# Designing a minibinder for a *Lentinula edodes* serine protease inhibitor

Target, the serine protease inhibitor from *Lentinula edodes*: SLETGRYLIHNGNNIVSRNLAEDRSLNPKRIVLLEPTDKIQLTWIIEKSGDEYILNNRGAPTAHIEDHVFALLIHQEGATKWSIEAVPRHGRNAYIIKGSDGKGWVAPDKAGEQIIYRTLIVGPSEPPTFPLNQVFQIIKLE

Starting binder: MREIIKKIIELLEKGVEILEKASEKVEDSDLSEEDKIKGKAQLNYIKGDFEMLVEILEFYLKNN

This is the structural model for those sequences.
């Protein structure tokens, strides 16, 4: 299981975070897939809360709103408590990020697009495998 | 150069503390509950910016 701490989150070669450039309103901010660059990646603060986790980016906890993942700048009591399941068959730092109702994080097809919150697909093998757009690398920082 | 950058990091970290104290003052104020929520959110947004700048500068120090 993950400790409380600082992390990077990736899907494939792409970064998962808020954009560096956002409007300055207090509206929810999109969690997006970004191309790798020589620019710094925004770190996540993951807070363990029992068997669940709060995922914070740029100081704001995340939640699902309809079919997408956002960071909440206000009304943060509505943040989602995520379940994070290790899937070591997909690699050392590989995880599924789940909400309730069988849904979880799904990477979009293209960088620049928002992380999707959708019913997760489980592969038929034993132990199960998962589509790669549902598998996230969560890498602890020192 | 490294000394200047370390000093800037120190100032940004002090800024984070100031923003946290400002948020407490907003909570303890006579503002409406809605205005307290918005005020604390704006202060937290600025705090996040300072934390991001610290990360950028720390990355620079590690790579130079």
């Amino acid at each position: 299981s993950l400790e409380t701490g600082r992390y990077l989150i990736h899907n494939g070669n792409n970064i998962v975070s808020r954009n560096l450039a956002e409007d300055r309103s207090l509206n929810p901010k999109r969690i997006v897939l970004l191309e790798p660059t020589d620019k710094i990646q925004l770190t996540w603060i993951i807070e363990k809360s029992g068997d669940e986790y709060i995922l914070n980016n740029r100081g704001a906890p995340t939640a699902h709103i309809e079919d997408h993942v956002f960071a909440l700048l206000i009304h943060q009591e509505g943040a989602t408590k995520w379940s994070i399941e290790a899937v070591p068959r997909h690699g050392r730092n590989a995880y599924i990020i789940k909400g309730s109702d069988g849904k979880g994080w799904v990477a979009p097809d293209k960088a620049g697009e928002q992380i999707i919150y959708r019913t997760l697909i489980v592969g038929p093998s034993e132990p199960p495998t998962f589509p790669l757009n549902q598998v996230f690398q969560i890498i602890k920082l020192e | 150069m490294r000394e200047i950058i370390k000093k800037i990091i120190e100032l940004l970290e002090k800024g984070v503390e100031i923003l946290e104290k400002a948020s407490e003052k907003v909570e303890d104020s006579d503002l409406s509950e809605e205005d307290k929520i918005k005020g604390k959110a704006q202060l937290n947004y600025i705090k996040g910016d300072f934390e991001m700048l610290v990360e950028i500068l720390e990355f620079y120090l590690k790579n130079n």

All structures and binding outcomes here are computed predictions, not measurements.

## 1. K38L+Y45H+M52E

On the binder's second helix, K38 touches target L26, and M52 touches target L42 and R58. Binder Y45 hydrogen-bonds to the target's E22 and D23 backbone and lies against its R24, K29 and L73. What does changing all three do?

The predicted effect is negative, and the starting design stays. No reliable bound structure emerges, and no single change can be blamed.

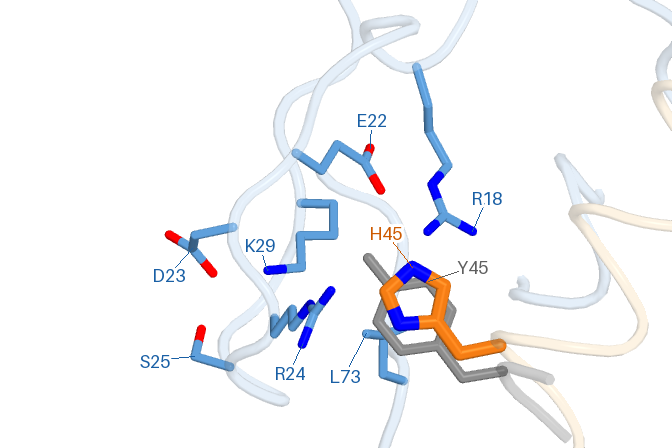
Y45H near target E22, D23, R24, K29 and L73, with the old side chain gray, the new one orange and target residues blue. Each close-up shows one of several predicted models, with close polar atoms joined by dashes; some don't hold up in repeat predictions, and the text doesn't count them.

## 2. Q42Y

Binder Q42, on helix 2, rests against target L26. How does tyrosine compare?

Predicted binding is about the same, so the change is not kept. Y42 still meets target L26. Binder F59 gains target Q41, while binder I37 and I56 lose target I74 and I40, respectively.

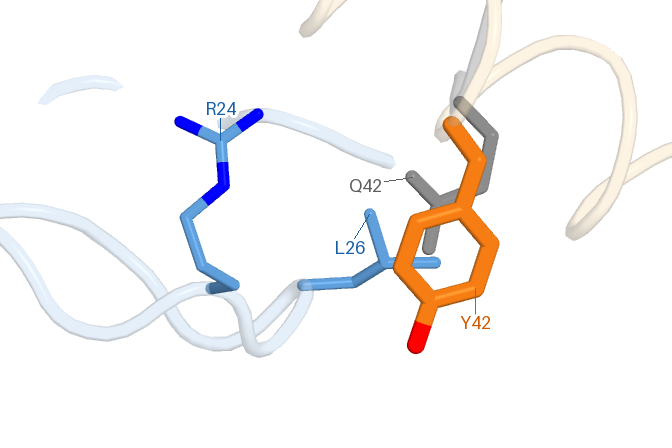
Q42Y beside target R24 and L26.

## 3. K7E+E17K+E51K

Binder K7 and E17 (helix 1) and E51 (helix 2) make no lasting target contact. What happens when their charges are reversed?

The combination is predicted to weaken binding and is dropped. The binder's placement becomes uncertain. Contacts do not explain this, though altered charge pairing within the binder might.

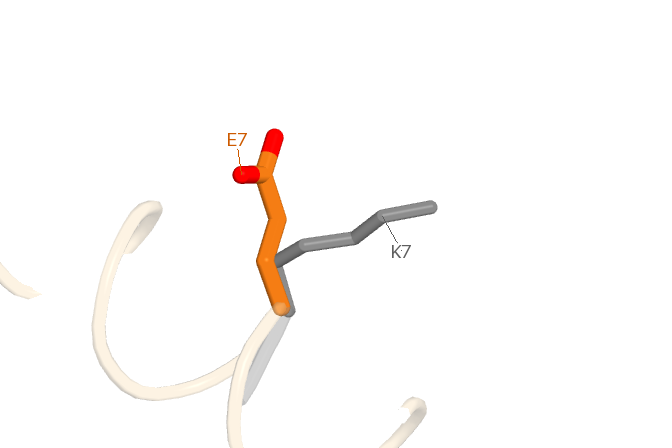
K7E, with the old binder overlaid on the new pose and no target residue close enough to draw.

## 4. G39A

Binder G39 sits in helix 2 without consistently touching the target. Does alanine make a difference?

Expected affinity hardly moves, and glycine stays. A39 is also out of contact, while binder Y45 loses its bond to target D23 and binder E55 loses target T43. Alanine's usual advantage in helices brings no evident gain.

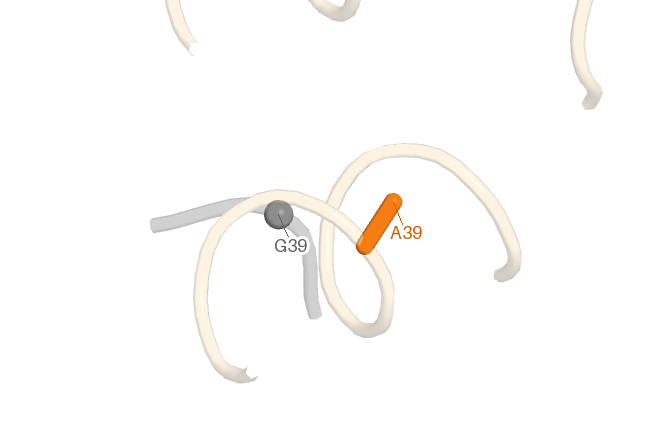
G39A, with no target residue nearby.

## 5. I56V

Binder I56, on helix 2, leans on target I40. What follows from trimming it by one carbon?

The predicted effect is roughly neutral, and isoleucine is retained. The modelled complex is too uncertain to show whether valine reaches target I40.

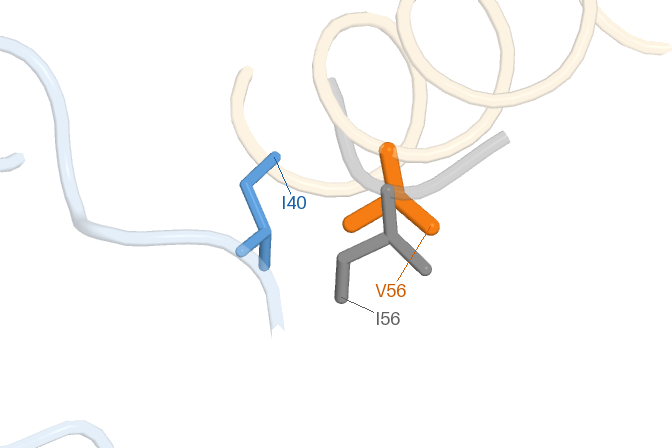
I56V next to target I40.

## 6. Q42L

How does leucine fare in place of binder Q42, which touches target L26?

It is expected to reduce affinity and is set aside. There is no dependable pose to inspect, but since glutamine and tyrosine both do better, hydrophobicity alone seems insufficient here.

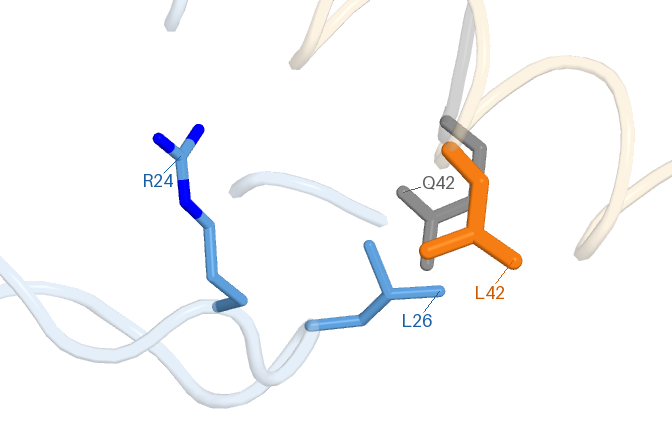
Q42L beside target R24 and L26.

## 7. F59L

Binder F59, late in helix 2, contacts target I40. What if leucine replaces it?

Predicted binding is essentially unchanged, so phenylalanine remains. L59 has no persistent target contact, while binder E55 adds a hydrogen bond to the target's T43 backbone. The ring may contribute little, or the new bond may offset its loss.

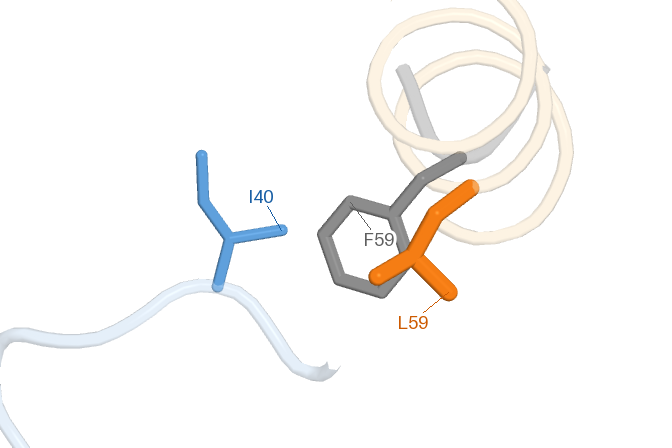
F59L with target I40.

## 8. I8V

Binder I8, on helix 1, has no regular partner on the target. Does shortening it matter?

The change is predicted to leave binding much as it was and is not adopted. V8 also stays off the target, although binder I37 loses contact with target I74.

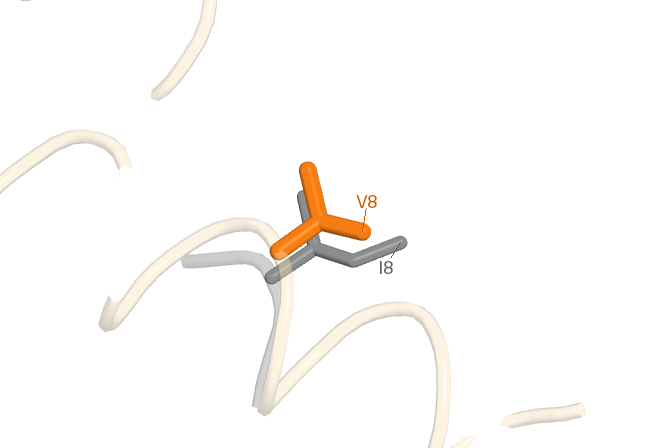
I8V, with no target residue within drawing distance.

## 9. Y45Q

Binder Y45 bonds to target E22 and D23 and nestles against target R24, K29 and L73. What does glutamine do here?

It is predicted to diminish binding, so tyrosine stays. No trustworthy pose results. Glutamine can form hydrogen bonds, but plausibly cannot replace the packing of an aromatic ring.

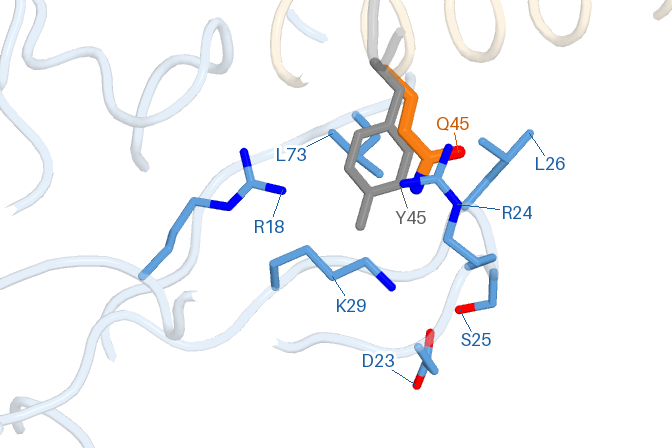
Y45Q among target D23, R24, K29 and L73.

## 10. K6E+I37E+Q42Y

Binder K6, on helix 1, lacks stable target contacts. On helix 2, I37 touches target I74 and Q42 touches target L26. How do these changes act together?

They are predicted to strengthen binding, and all three enter the best design so far. E37 still touches target I74 and hydrogen-bonds to target H75 at both backbone and side chain, despite the like charge of target E77 nearby. Y42 keeps target L26, binder F59 gains target K39 and Q41, and binder M52 loses target L42.

Q42Y alone is neutral, making the new hydrogen bonds an attractive explanation, but neither I37E nor K6E is tested separately.

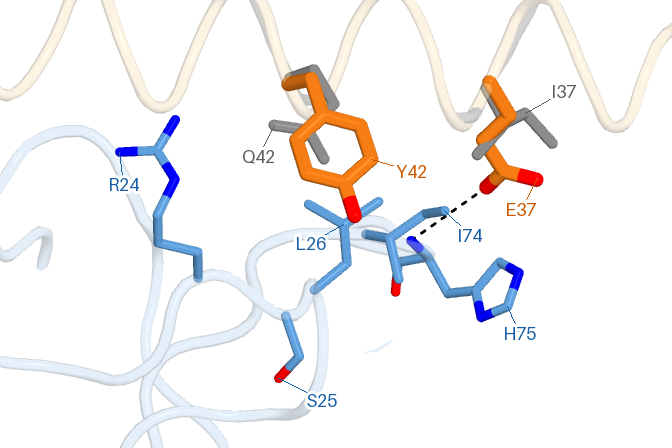
I37E+Q42Y with target R24, L26, I74 and H75.

## 11. Y45H

Binder Y45 still bonds to target E22 and D23 and touches target R24, K29 and L73. What happens with histidine as the only change?

The predicted effect is positive, and H45 is carried forward. It lies against target R24 and L73 without tyrosine's hydrogen bonds. Binder M52 regains target L42, while binder E37 loses its bond to the target's H75 side chain. A smaller ring may fit better, though the contacts do not clearly explain the gain. Design 1 includes this same change, showing that a combination's result need not apply to each part.

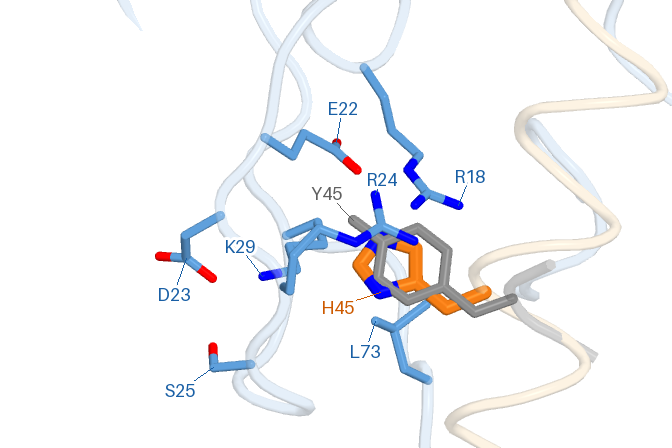
Y45H with target E22, D23, R24 and L73.

## 12. K38M

Binder K38 now touches target L26 and I74. How does uncharged methionine compare?

Expected affinity stays about level, and lysine is kept. M38 touches the same pair, suggesting that lysine's charge is dispensable. Binder E37 regains its bond to the target's H75 side chain, but binder E37 and A41 lose target I74, and binder Y42 loses target L26.

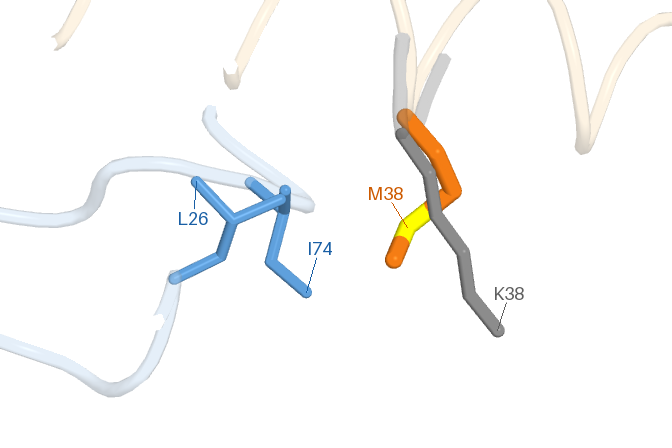
K38M near target L26 and I74.

## 13. E37W

Binder E37 touches target I74 and bonds to the target's H75 backbone, close to its E77. What does tryptophan bring?

It is expected to reduce affinity sharply and is discarded. The binder cannot be placed with confidence. Added bulk or a lost hydrogen bond probably outweighs any relief of charge repulsion.

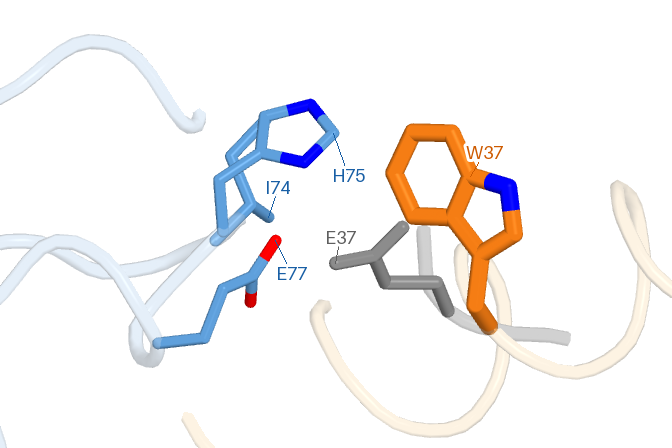
E37W beside target I74, H75 and E77.

## 14. A41W

Binder A41, on helix 2, sits against target L26 and I74. What is the effect of a much larger side chain?

The predicted effect is strongly negative, so alanine stays. No convincing complex forms in the model, perhaps because a space suited to a methyl group cannot hold tryptophan.

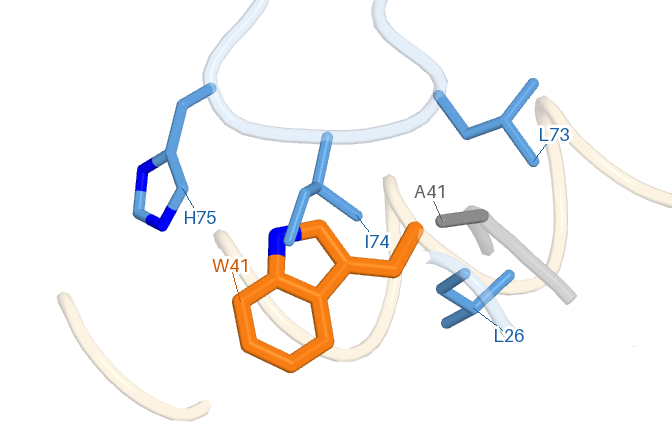
A41W among target L26, L73, I74 and H75.

## 15. K38F+M52W+E55H

Binder K38 touches target L26 and I74, and binder M52 touches target L42 and R58. Farther along helix 2, E55 forms a salt bridge with target R6 and a hydrogen bond with target T43. How do three rings fare instead?

They are predicted to weaken binding greatly, and none is kept. The bound arrangement is unresolved. Crowding and loss of the salt bridge are possible causes that cannot be separated here.

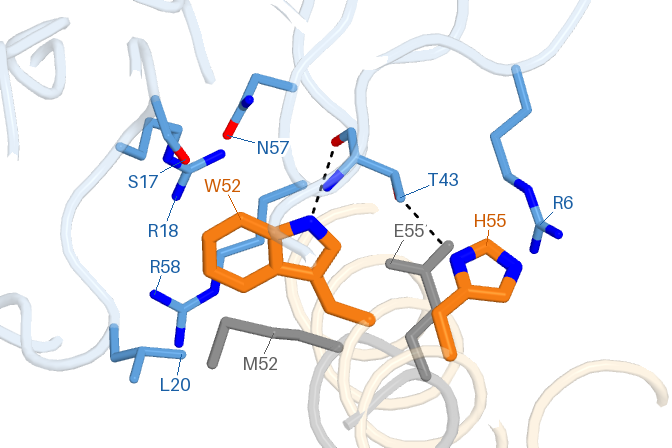
M52W+E55H with target R6, L20, T43 and R58.

## 16. E17K+K38Y+H45Q

Binder E17 makes no consistent contact, K38 meets target L26 and I74, and H45 meets target R24 and L73. What does this combination do?

It is predicted to diminish binding severely and is dropped. K17 stays off the target, Y38 keeps lysine's partners, and Q45 hydrogen-bonds to the target's R24 and S25 backbone but loses its L73. Binder M52 trades target L42 and R58 for I40, and binder A41 loses target I74, while binder E55 and F59 gain target I40 and D38, respectively.

The helix may have shifted unfavorably. The result echoes Y45Q, but cannot be assigned to H45Q alone.

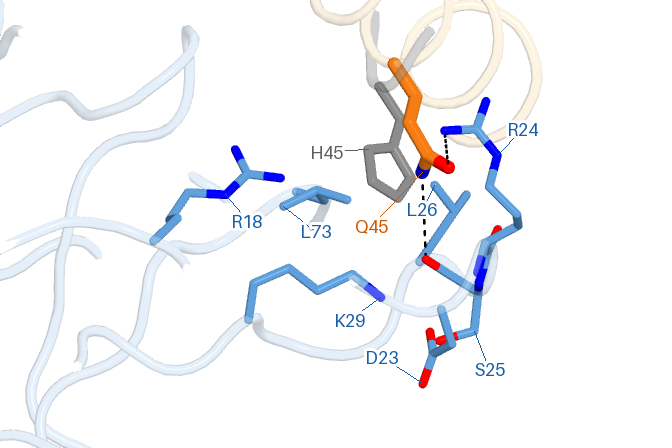
H45Q near target R24, S25 and L73.

## 17. I46Y

Binder I46, on helix 2, only grazes target R24. What changes with tyrosine?

The change is predicted to boost binding and joins the best design so far. Y46 rests against target R24, probably because its longer, flat side chain offers arginine a surface that isoleucine cannot.

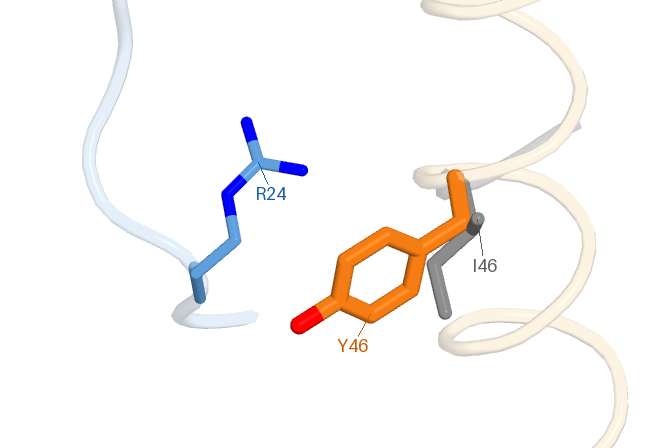
I46Y beside target R24.

## 18. A41W

With binder Y46 in place, A41 still touches target L26 and I74. How does tryptophan fare in this setting?

It is again expected to reduce affinity greatly, and alanine remains. The pose is once more unreliable, consistent with too little room here.

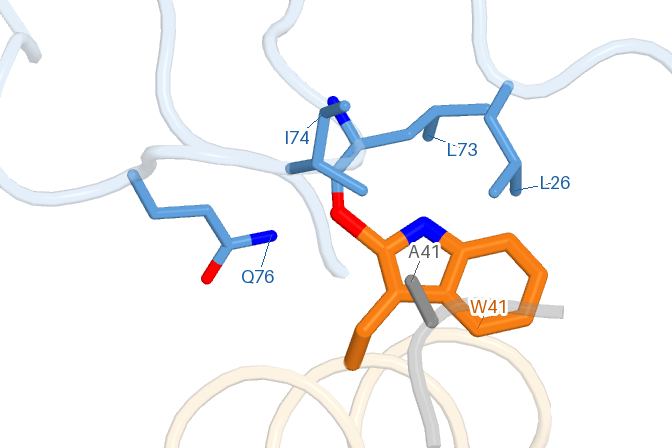
A41W among target L26, L73, I74 and Q76.

## What this target wants from a binder

The best design overall carries K6E+I37E+Q42Y+Y45H+I46Y. It is predicted to bind far better than the start, with moderate confidence in its modelled interface.

Final binder: MREIIEKIIELLEKGVEILEKASEKVEDSDLSEEDKEKGKAYLNHYKGDFEMLVEILEFYLKNN

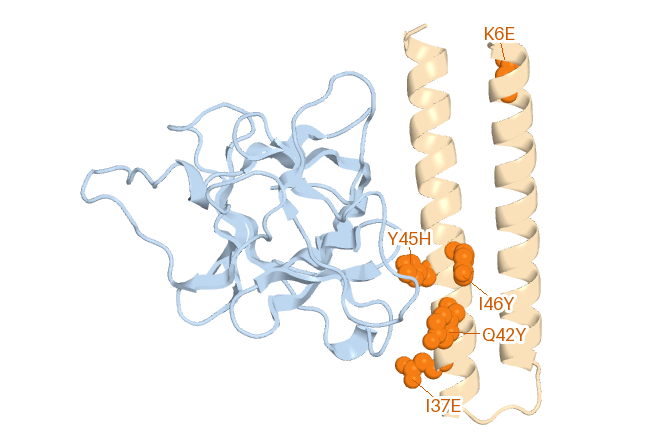
The final complex, with the target pale blue, the binder pale orange and side chains that differ from the start as orange spheres.

The predictions favor an interface carried by the binder's second helix. At its center, they prefer rings against target R24: tyrosine at 46 and histidine at 45, which in the final model also hydrogen-bonds to target E22 and R24. Near target L26 and I74, they favor a small A41 and accept lysine or methionine at 38 and glutamine or tyrosine at 42.

Acidic binder residues supply polar contacts: E37 bonds to the target's H75 backbone, D49 pairs with target R24 and R58, and E55 with target R6. Binder M52, I56 and F59 cover the nonpolar patch around target L20, I40 and L42, with somewhat smaller residues tolerated at 56 and 59. Binder D49, M52 and E55 are never changed alone, so their roles are inferred mainly from contacts.

The predictions disfavor tryptophan at binder positions 37 and 41, leucine at 42 and glutamine at 45. They also caution against assuming that charge reversals outside the interface are harmless.